Researcher: The target is a DUF2913 family protein from Carnobacterium, possibly a single domain of it: MNIEELPNLIKEKKQGYQLKKMFEKIAEAIITGIENGQTQTTIPFKHDDLEQFINELEEQHILVFIDPESEKVTIDWGLIS

The starting design is a 71-residue minibinder: MSSIFEAEAEGMSLEEYAEVLVRGVVGSEITPEEAADYADEYLEERGEGIEEYMAALAKQIALRIRELRNR

Folding the sequences together gives this model.
């Protein structure tokens, strides 16, 4: 790794770290909702950052509803509970 | 003392470790920031990335739903 690569590597690690933190908060919200007997939750949607995570949820048959005007997504697991 | 979250990483699949981290956050044993630190280290050691982490979290959530259906 040369000296010019270090600043970019630091930026990339920080971005990946923020995404992991955000995914943990989202997982916490969903798990807490499931444990409280809820069938859905609504979370903030940062379109580019969350799209792939939403795809992973849908592969598990968890429904995702996106409201393009509110920048929120509703995740619904009631059909498989 | 060494954290249970560091000790439990050894021998665990990413899916199993993701469950440990989320349970720690839900139970207020660690912060989301601390969980991100543990996950980052685990992923670097395994050569895995954010995509594998996302898949693991989604699977953990689905497993929890199936557990609740057992009622």
């Amino acid at each position: 790794m040369n000296i010019e690569e270090l600043p970019n590597l630091i930026k990339e690690k920080k971005q990946g770290y923020q995404l992991k933190k955000m995914f943990e908060k989202i997982a916490e919200a969903i798990i807490t909702g499931i444990e409280n007997g809820q069938t859905q939750t609504t979370i903030p949607f940062k379109h580019d950052d969350l799209e792939q995570f939403i795809n992973e949820l849908e592969e598990q048959h968890i429904l995702v509803f996106i409201d393009p005007e509110s920048e929120k997504v509703t995740i619904d697991w009631g059909l498989i509970s | 003392m060494s954290s249970i979250f560091e000790a439990e990483a050894e021998g665990m699949s990413l899916e199993e470790y993701a469950e440990v981290l989320v349970r720690g956050v839900v139970g207020s044993e660690i912060t989301p920031e601390e969980a991100a630190d543990y996950a980052d280290e685990y992923l670097e050691e395994r050569g895995e990335g954010i995509e594998e982490y996302m898949a693991a979290l989604a699977k953990q959530i689905a497993l929890r739903i199936r557990e609740l259906r057992n009622r």

Where does it sit?

Modeller: Mainly its third and fourth helices cover a helical face of the target, with hydrophobic residues such as F23, I31, I34 and F53 bordered by charged ones such as K20 and E56. Every structure here, like every gain, loss or tie, is a computational estimate rather than a measurement.

Researcher: Is the R69L candidate a stronger binder?

Modeller: Yes, it's predicted to be stronger, and becomes the best design so far. Near the end of helix 4, arginine lies against target I80 and hydrogen-bonds to its backbone. Leucine meets target I34 and S81 instead, and helix 3 gains contacts with target L19 and E24. A compact hydrophobic side chain probably suits I34 better.

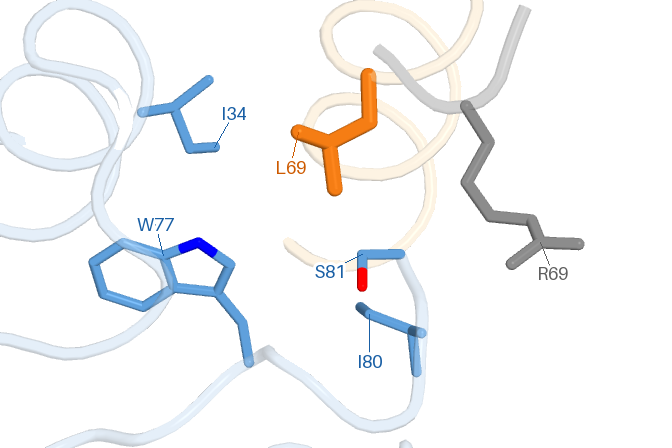
R69L by target I34, W77, I80 and S81, with the old side chain gray, the new one orange and target residues blue. Each close-up shows one of several predicted models, with close polar atoms joined by dashes; the discussion ignores those that don't recur across predictions.

Researcher: With P32E, D40T, K59S and R66S, how would it fare against the best design so far?

Modeller: Likely far worse, with no reliable placement on the target. Binder P32 rests on target F23, E24 and E28, so glutamate there might be repelled. But binder D40's hydrogen bond to target Q15 is also at stake, as are contacts from binder K59 and R66, so no one swap takes the blame.

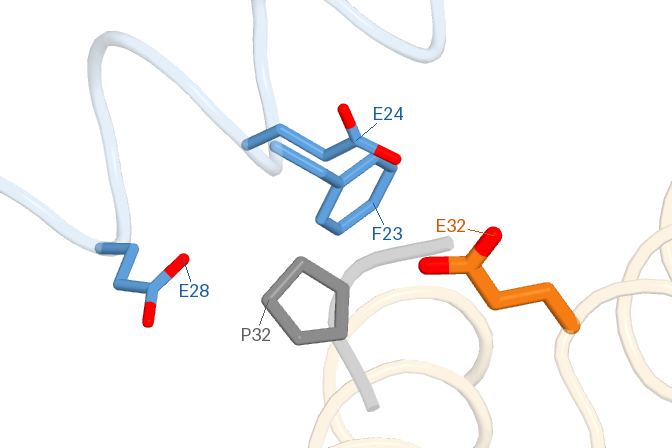
P32E overlaid on the earlier pose, near target F23, E24 and E28.

Researcher: What's the verdict on I65T?

Modeller: Neutral. Predicted binding is about unchanged, and isoleucine stays. In helix 4 it nestles among target I30, I34, I62, W77 and I80, and threonine reaches all but I62. Their shared branched shape may let threonine stand in despite its hydroxyl.

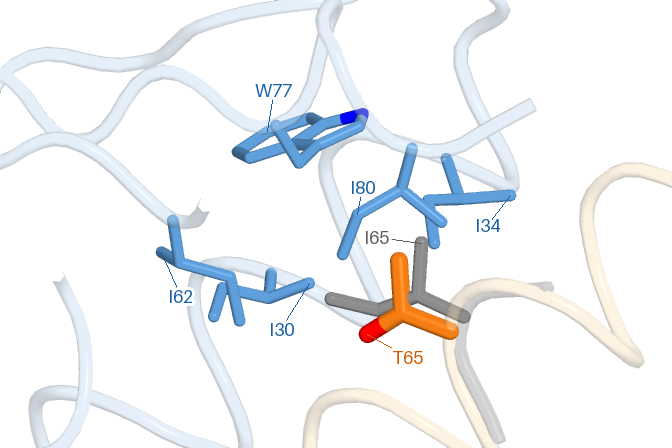
I65T among target I30, I34, I62, W77 and I80.

Researcher: Do A55Q and L57F push affinity up or down?

Modeller: Down, in the prediction. Both helix 4 positions keep their partners: target E56 for 55, and target M22, F23 and F53 for 57. Yet binder P32, L43 and I50 each lose a contact, while binder L68 gains one. The added bulk may nudge the binder out of place, though either swap could be responsible.

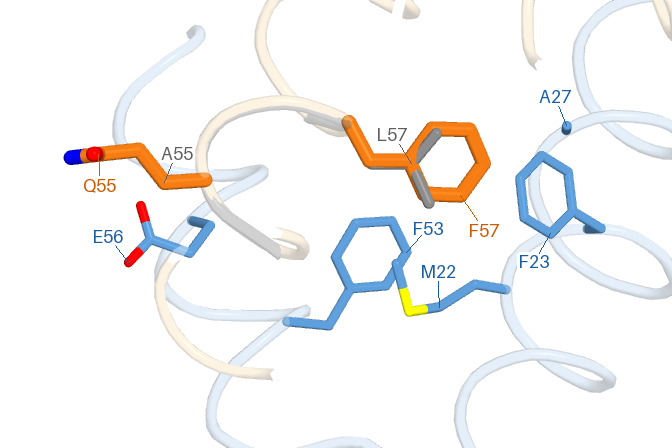
L57F and A55Q beside target M22, F23, F53 and E56.

Researcher: Do A36E, D40N, Y53V and L69V make a stronger binder?

Modeller: No, it's predicted to be far weaker, with no convincing pose. Binder A36 sits against target L19 and K20, perhaps with little room for glutamate. Valines could also shorten the reach of position 53 to target L19 and F23, and of 69 to target I34. These effects can't be separated from each other or from D40N.

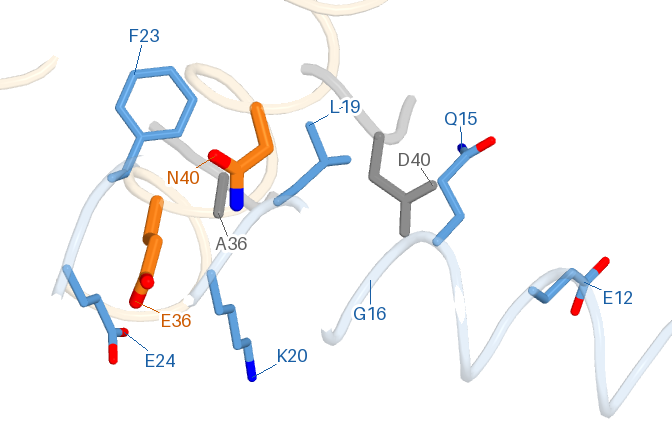
A36E and D40N overlaid on the earlier pose, near target Q15, L19 and K20.

Researcher: Were the binder to carry I50S, how would it compare?

Modeller: Likely far worse, and its placement becomes uncertain. This isoleucine, early in helix 4, lies across target Q15, Q18, L19 and M22. Small, polar serine presumably leaves that surface poorly covered.

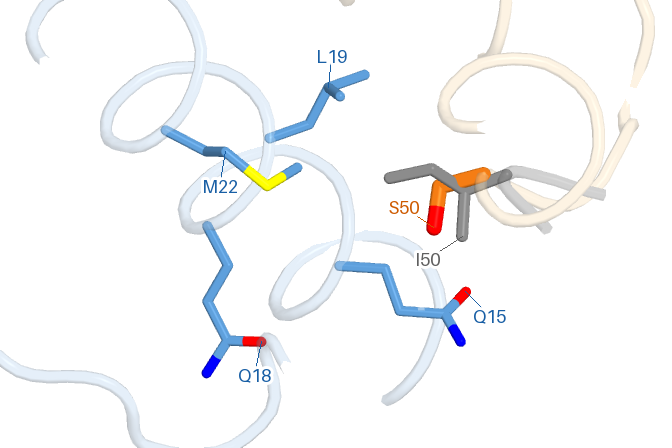
I50S near target Q15, Q18, L19 and M22.

Researcher: What's the verdict on P32I?

Modeller: Strongly unfavourable in the prediction, with no dependable pose. Isoleucine adds no charge beside target F23, E24 and E28, so repulsion can't explain both results at this position. Proline's compact ring, or the way it sets up the start of helix 3, may be what matters.

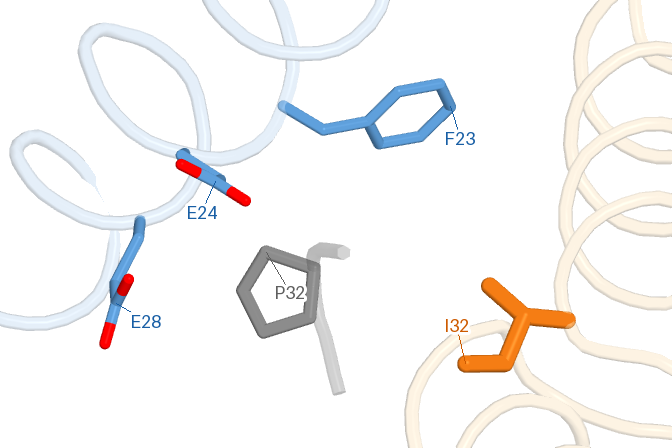
P32I overlaid on the earlier pose, beside target F23, E24 and E28.

Researcher: I'd welcome your opinion on which way V22S, A36K, K59R and I61T move affinity.

Modeller: Far down, by the estimate, and the binder has no clear placement. Lysine at 36 could crowd target L19 and repel target K20, while threonine at 61 puts a polar group by target A27. Binder V22 only grazes target F23, and binder K59 touches target Q60. Any of the swaps could contribute.

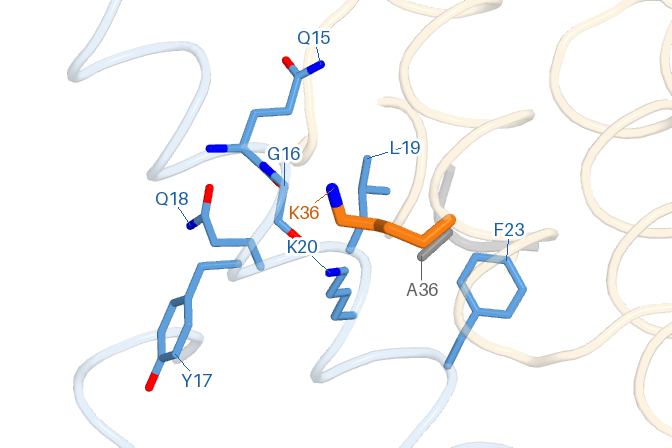
A36K overlaid on the earlier pose, near target L19, K20 and F23.

Researcher: Is the candidate with E33I and I50V stronger?

Modeller: No, it's expected to be much weaker, without a trustworthy pose. Binder E33 in helix 3 forms a salt bridge with target K20, though it also sits near the like charge of target E24. Isoleucine removes both interactions, and valine trims the side chain covering target L19 and M22. Either swap might account for the drop.

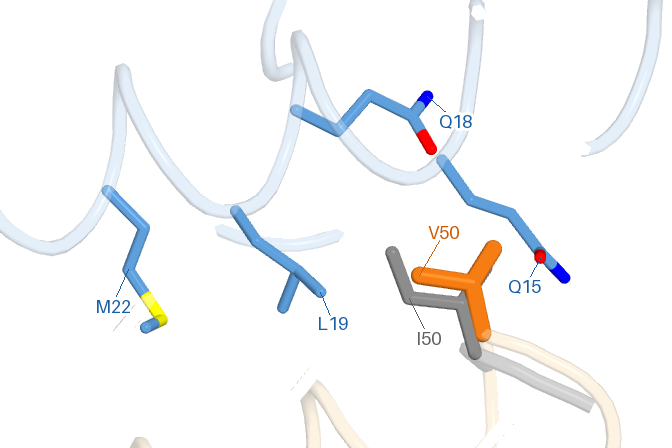
I50V near target Q15, Q18, L19 and M22.

Researcher: How would M54I fare?

Modeller: Likely far worse, with no secure fit emerging. From helix 4, methionine reaches target M22, Q52 and F53. Isoleucine is hydrophobic too, but branches next to the backbone, so shape is the probable problem.

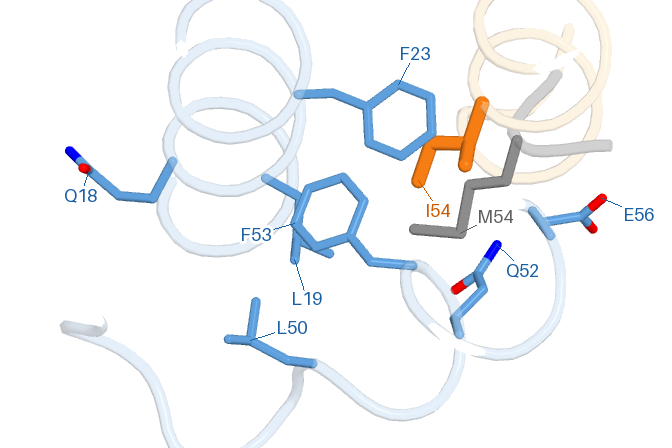
M54I near target L19, F23, Q52 and F53.

Researcher: And the verdict on L43T?

Modeller: Very unfavourable, as modelled, leaving the pose in doubt. This helix 3 leucine leans on target Q15 and L19. Threonine is shorter, more polar and less suited to a helix, so it may weaken both that contact and the binder's own structure.

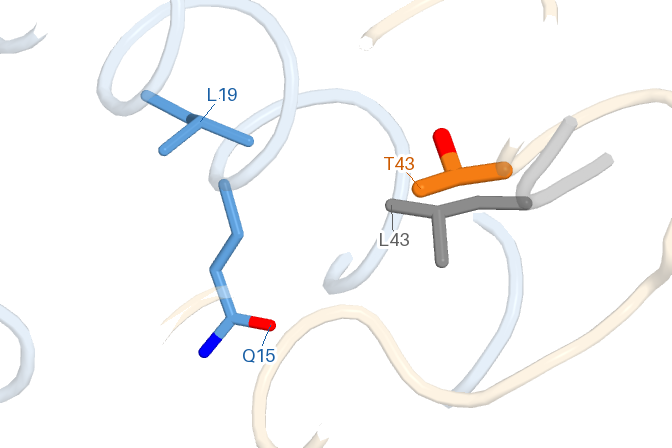
L43T beside target Q15 and L19.

Researcher: Do A62R and R64I move affinity up or down?

Modeller: Up by a wide predicted margin, making this the best design so far. Both are in helix 4. Alanine at 62 touches only target Q60, whereas arginine also reaches target I80 and hydrogen-bonds to target H61 and the Q60 backbone. At 64, an arginine that by now has no lasting contact gives way to an isoleucine against target I31.

Each seems to match its surroundings, but neither is isolated, and the pose shifts too. Binder L21, P32 and A35 leave target F23, while binder M54, I61 and L68 gain hydrophobic partners.

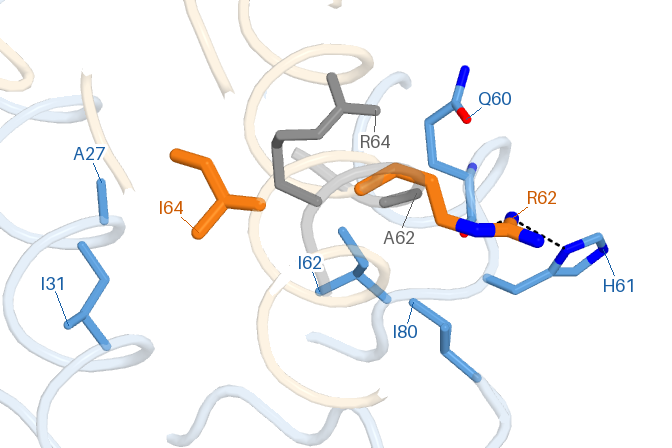
A62R and R64I with target I31, Q60, H61 and I80.

Researcher: Is the L68A candidate a stronger binder?

Modeller: No, the prediction is far weaker. Late in helix 4, leucine spans target I31 and I34, while alanine reaches only I34. That suggests this hydrophobic patch needs a side chain large enough to cover both.

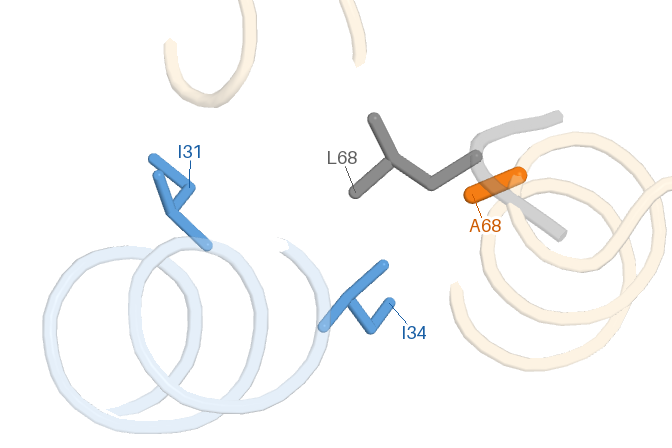
L68A beside target I31 and I34.

Researcher: With E19R, M54E, Q60I and I61L, how would it compare?

Modeller: Likely better, and it becomes the best design so far. Isoleucine at 60 offers target F23 a more hydrophobic partner than glutamine does. Leucine at 61 keeps target F23 and I26, trading target L57 and I62 for A27. Glutamate at 54 retains methionine's contacts with target L19, Q52 and F53, perhaps because it too is flexible and unbranched near the backbone. Position 19, in helix 2, has no stable target contact either way. The credit belongs to the set.

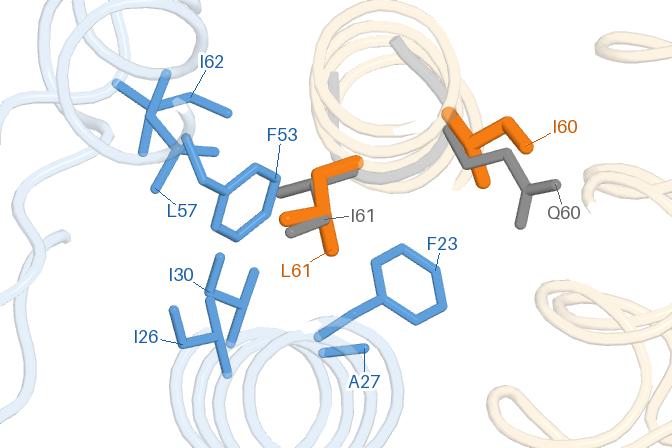
I61L and Q60I near target F23, I26, A27, L57 and I62.

Researcher: What's the verdict on R66E?

Modeller: Neutral, with predicted binding much the same, so arginine stays. It rests on target I80 from helix 4, and glutamate only brushes that residue. Neither this contact nor the charge seems to matter much.

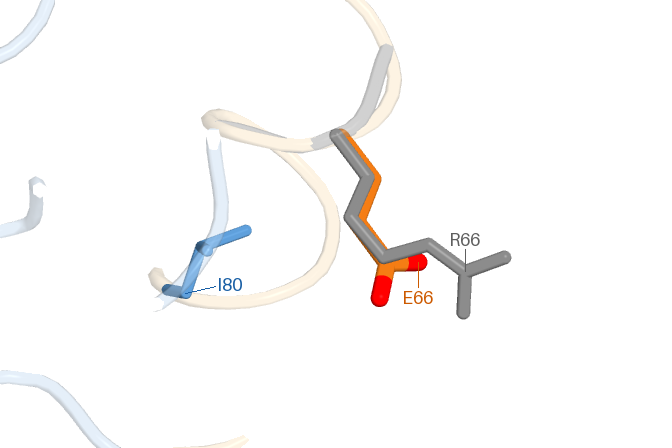
R66E beside target I80.

Researcher: Which way do A58S, K59V, R62K and R71E push affinity?

Modeller: Neither direction, the prediction suggests, so they aren't kept. Serine at 58 preserves contact with target E56 and L57, position 59 still skims target Q60, and terminal residue 71 stays clear. Lysine at 62 lies along target Q60 and I80 without arginine's backbone hydrogen bond, so that bond may be dispensable, unless another swap compensates.

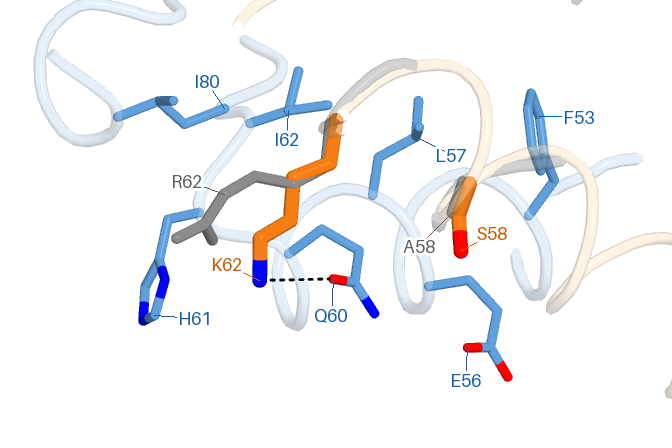
A58S and R62K near target E56, L57, Q60 and I80.

Researcher: Which design is best overall?

Modeller: The one carrying E19R, M54E, Q60I, I61L, A62R, R64I and R69L. It has a confidently modelled interface and is predicted to bind far better than the start: MSSIFEAEAEGMSLEEYARVLVRGVVGSEITPEEAADYADEYLEERGEGIEEYEAALAKILRLIIRELLNR

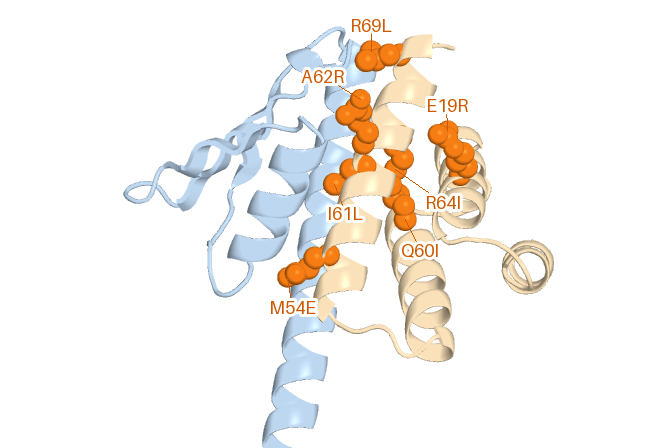
The final complex, target pale blue and binder pale orange, with side chains that differ from the start as orange spheres.

Researcher: So what does this target want from a binder?

Modeller: The predictions favour a largely hydrophobic face on helix 4. Binder L57, I60 and L61 gather around target F23, while binder I64, I65, L68 and L69 cover the patch around target I31 and I34. Single swaps support leucine at 68 and 69, whereas 65 tolerates threonine. Binder 62 seems suited to a long side chain along target Q60 and I80, and 54 to a flexible one by target F53. Charge at 66 matters little.

At the other end, they favour keeping binder P32, L43 and I50, though L43 has no steady contact in the final pose. With less certainty, they favour a small residue at 36 and binder E33 paired with target K20. Avoid small or polar replacements at 43, 50 and 68 and isoleucine at 32 or 54, and be wary of adding bulk at 55 and 57 together.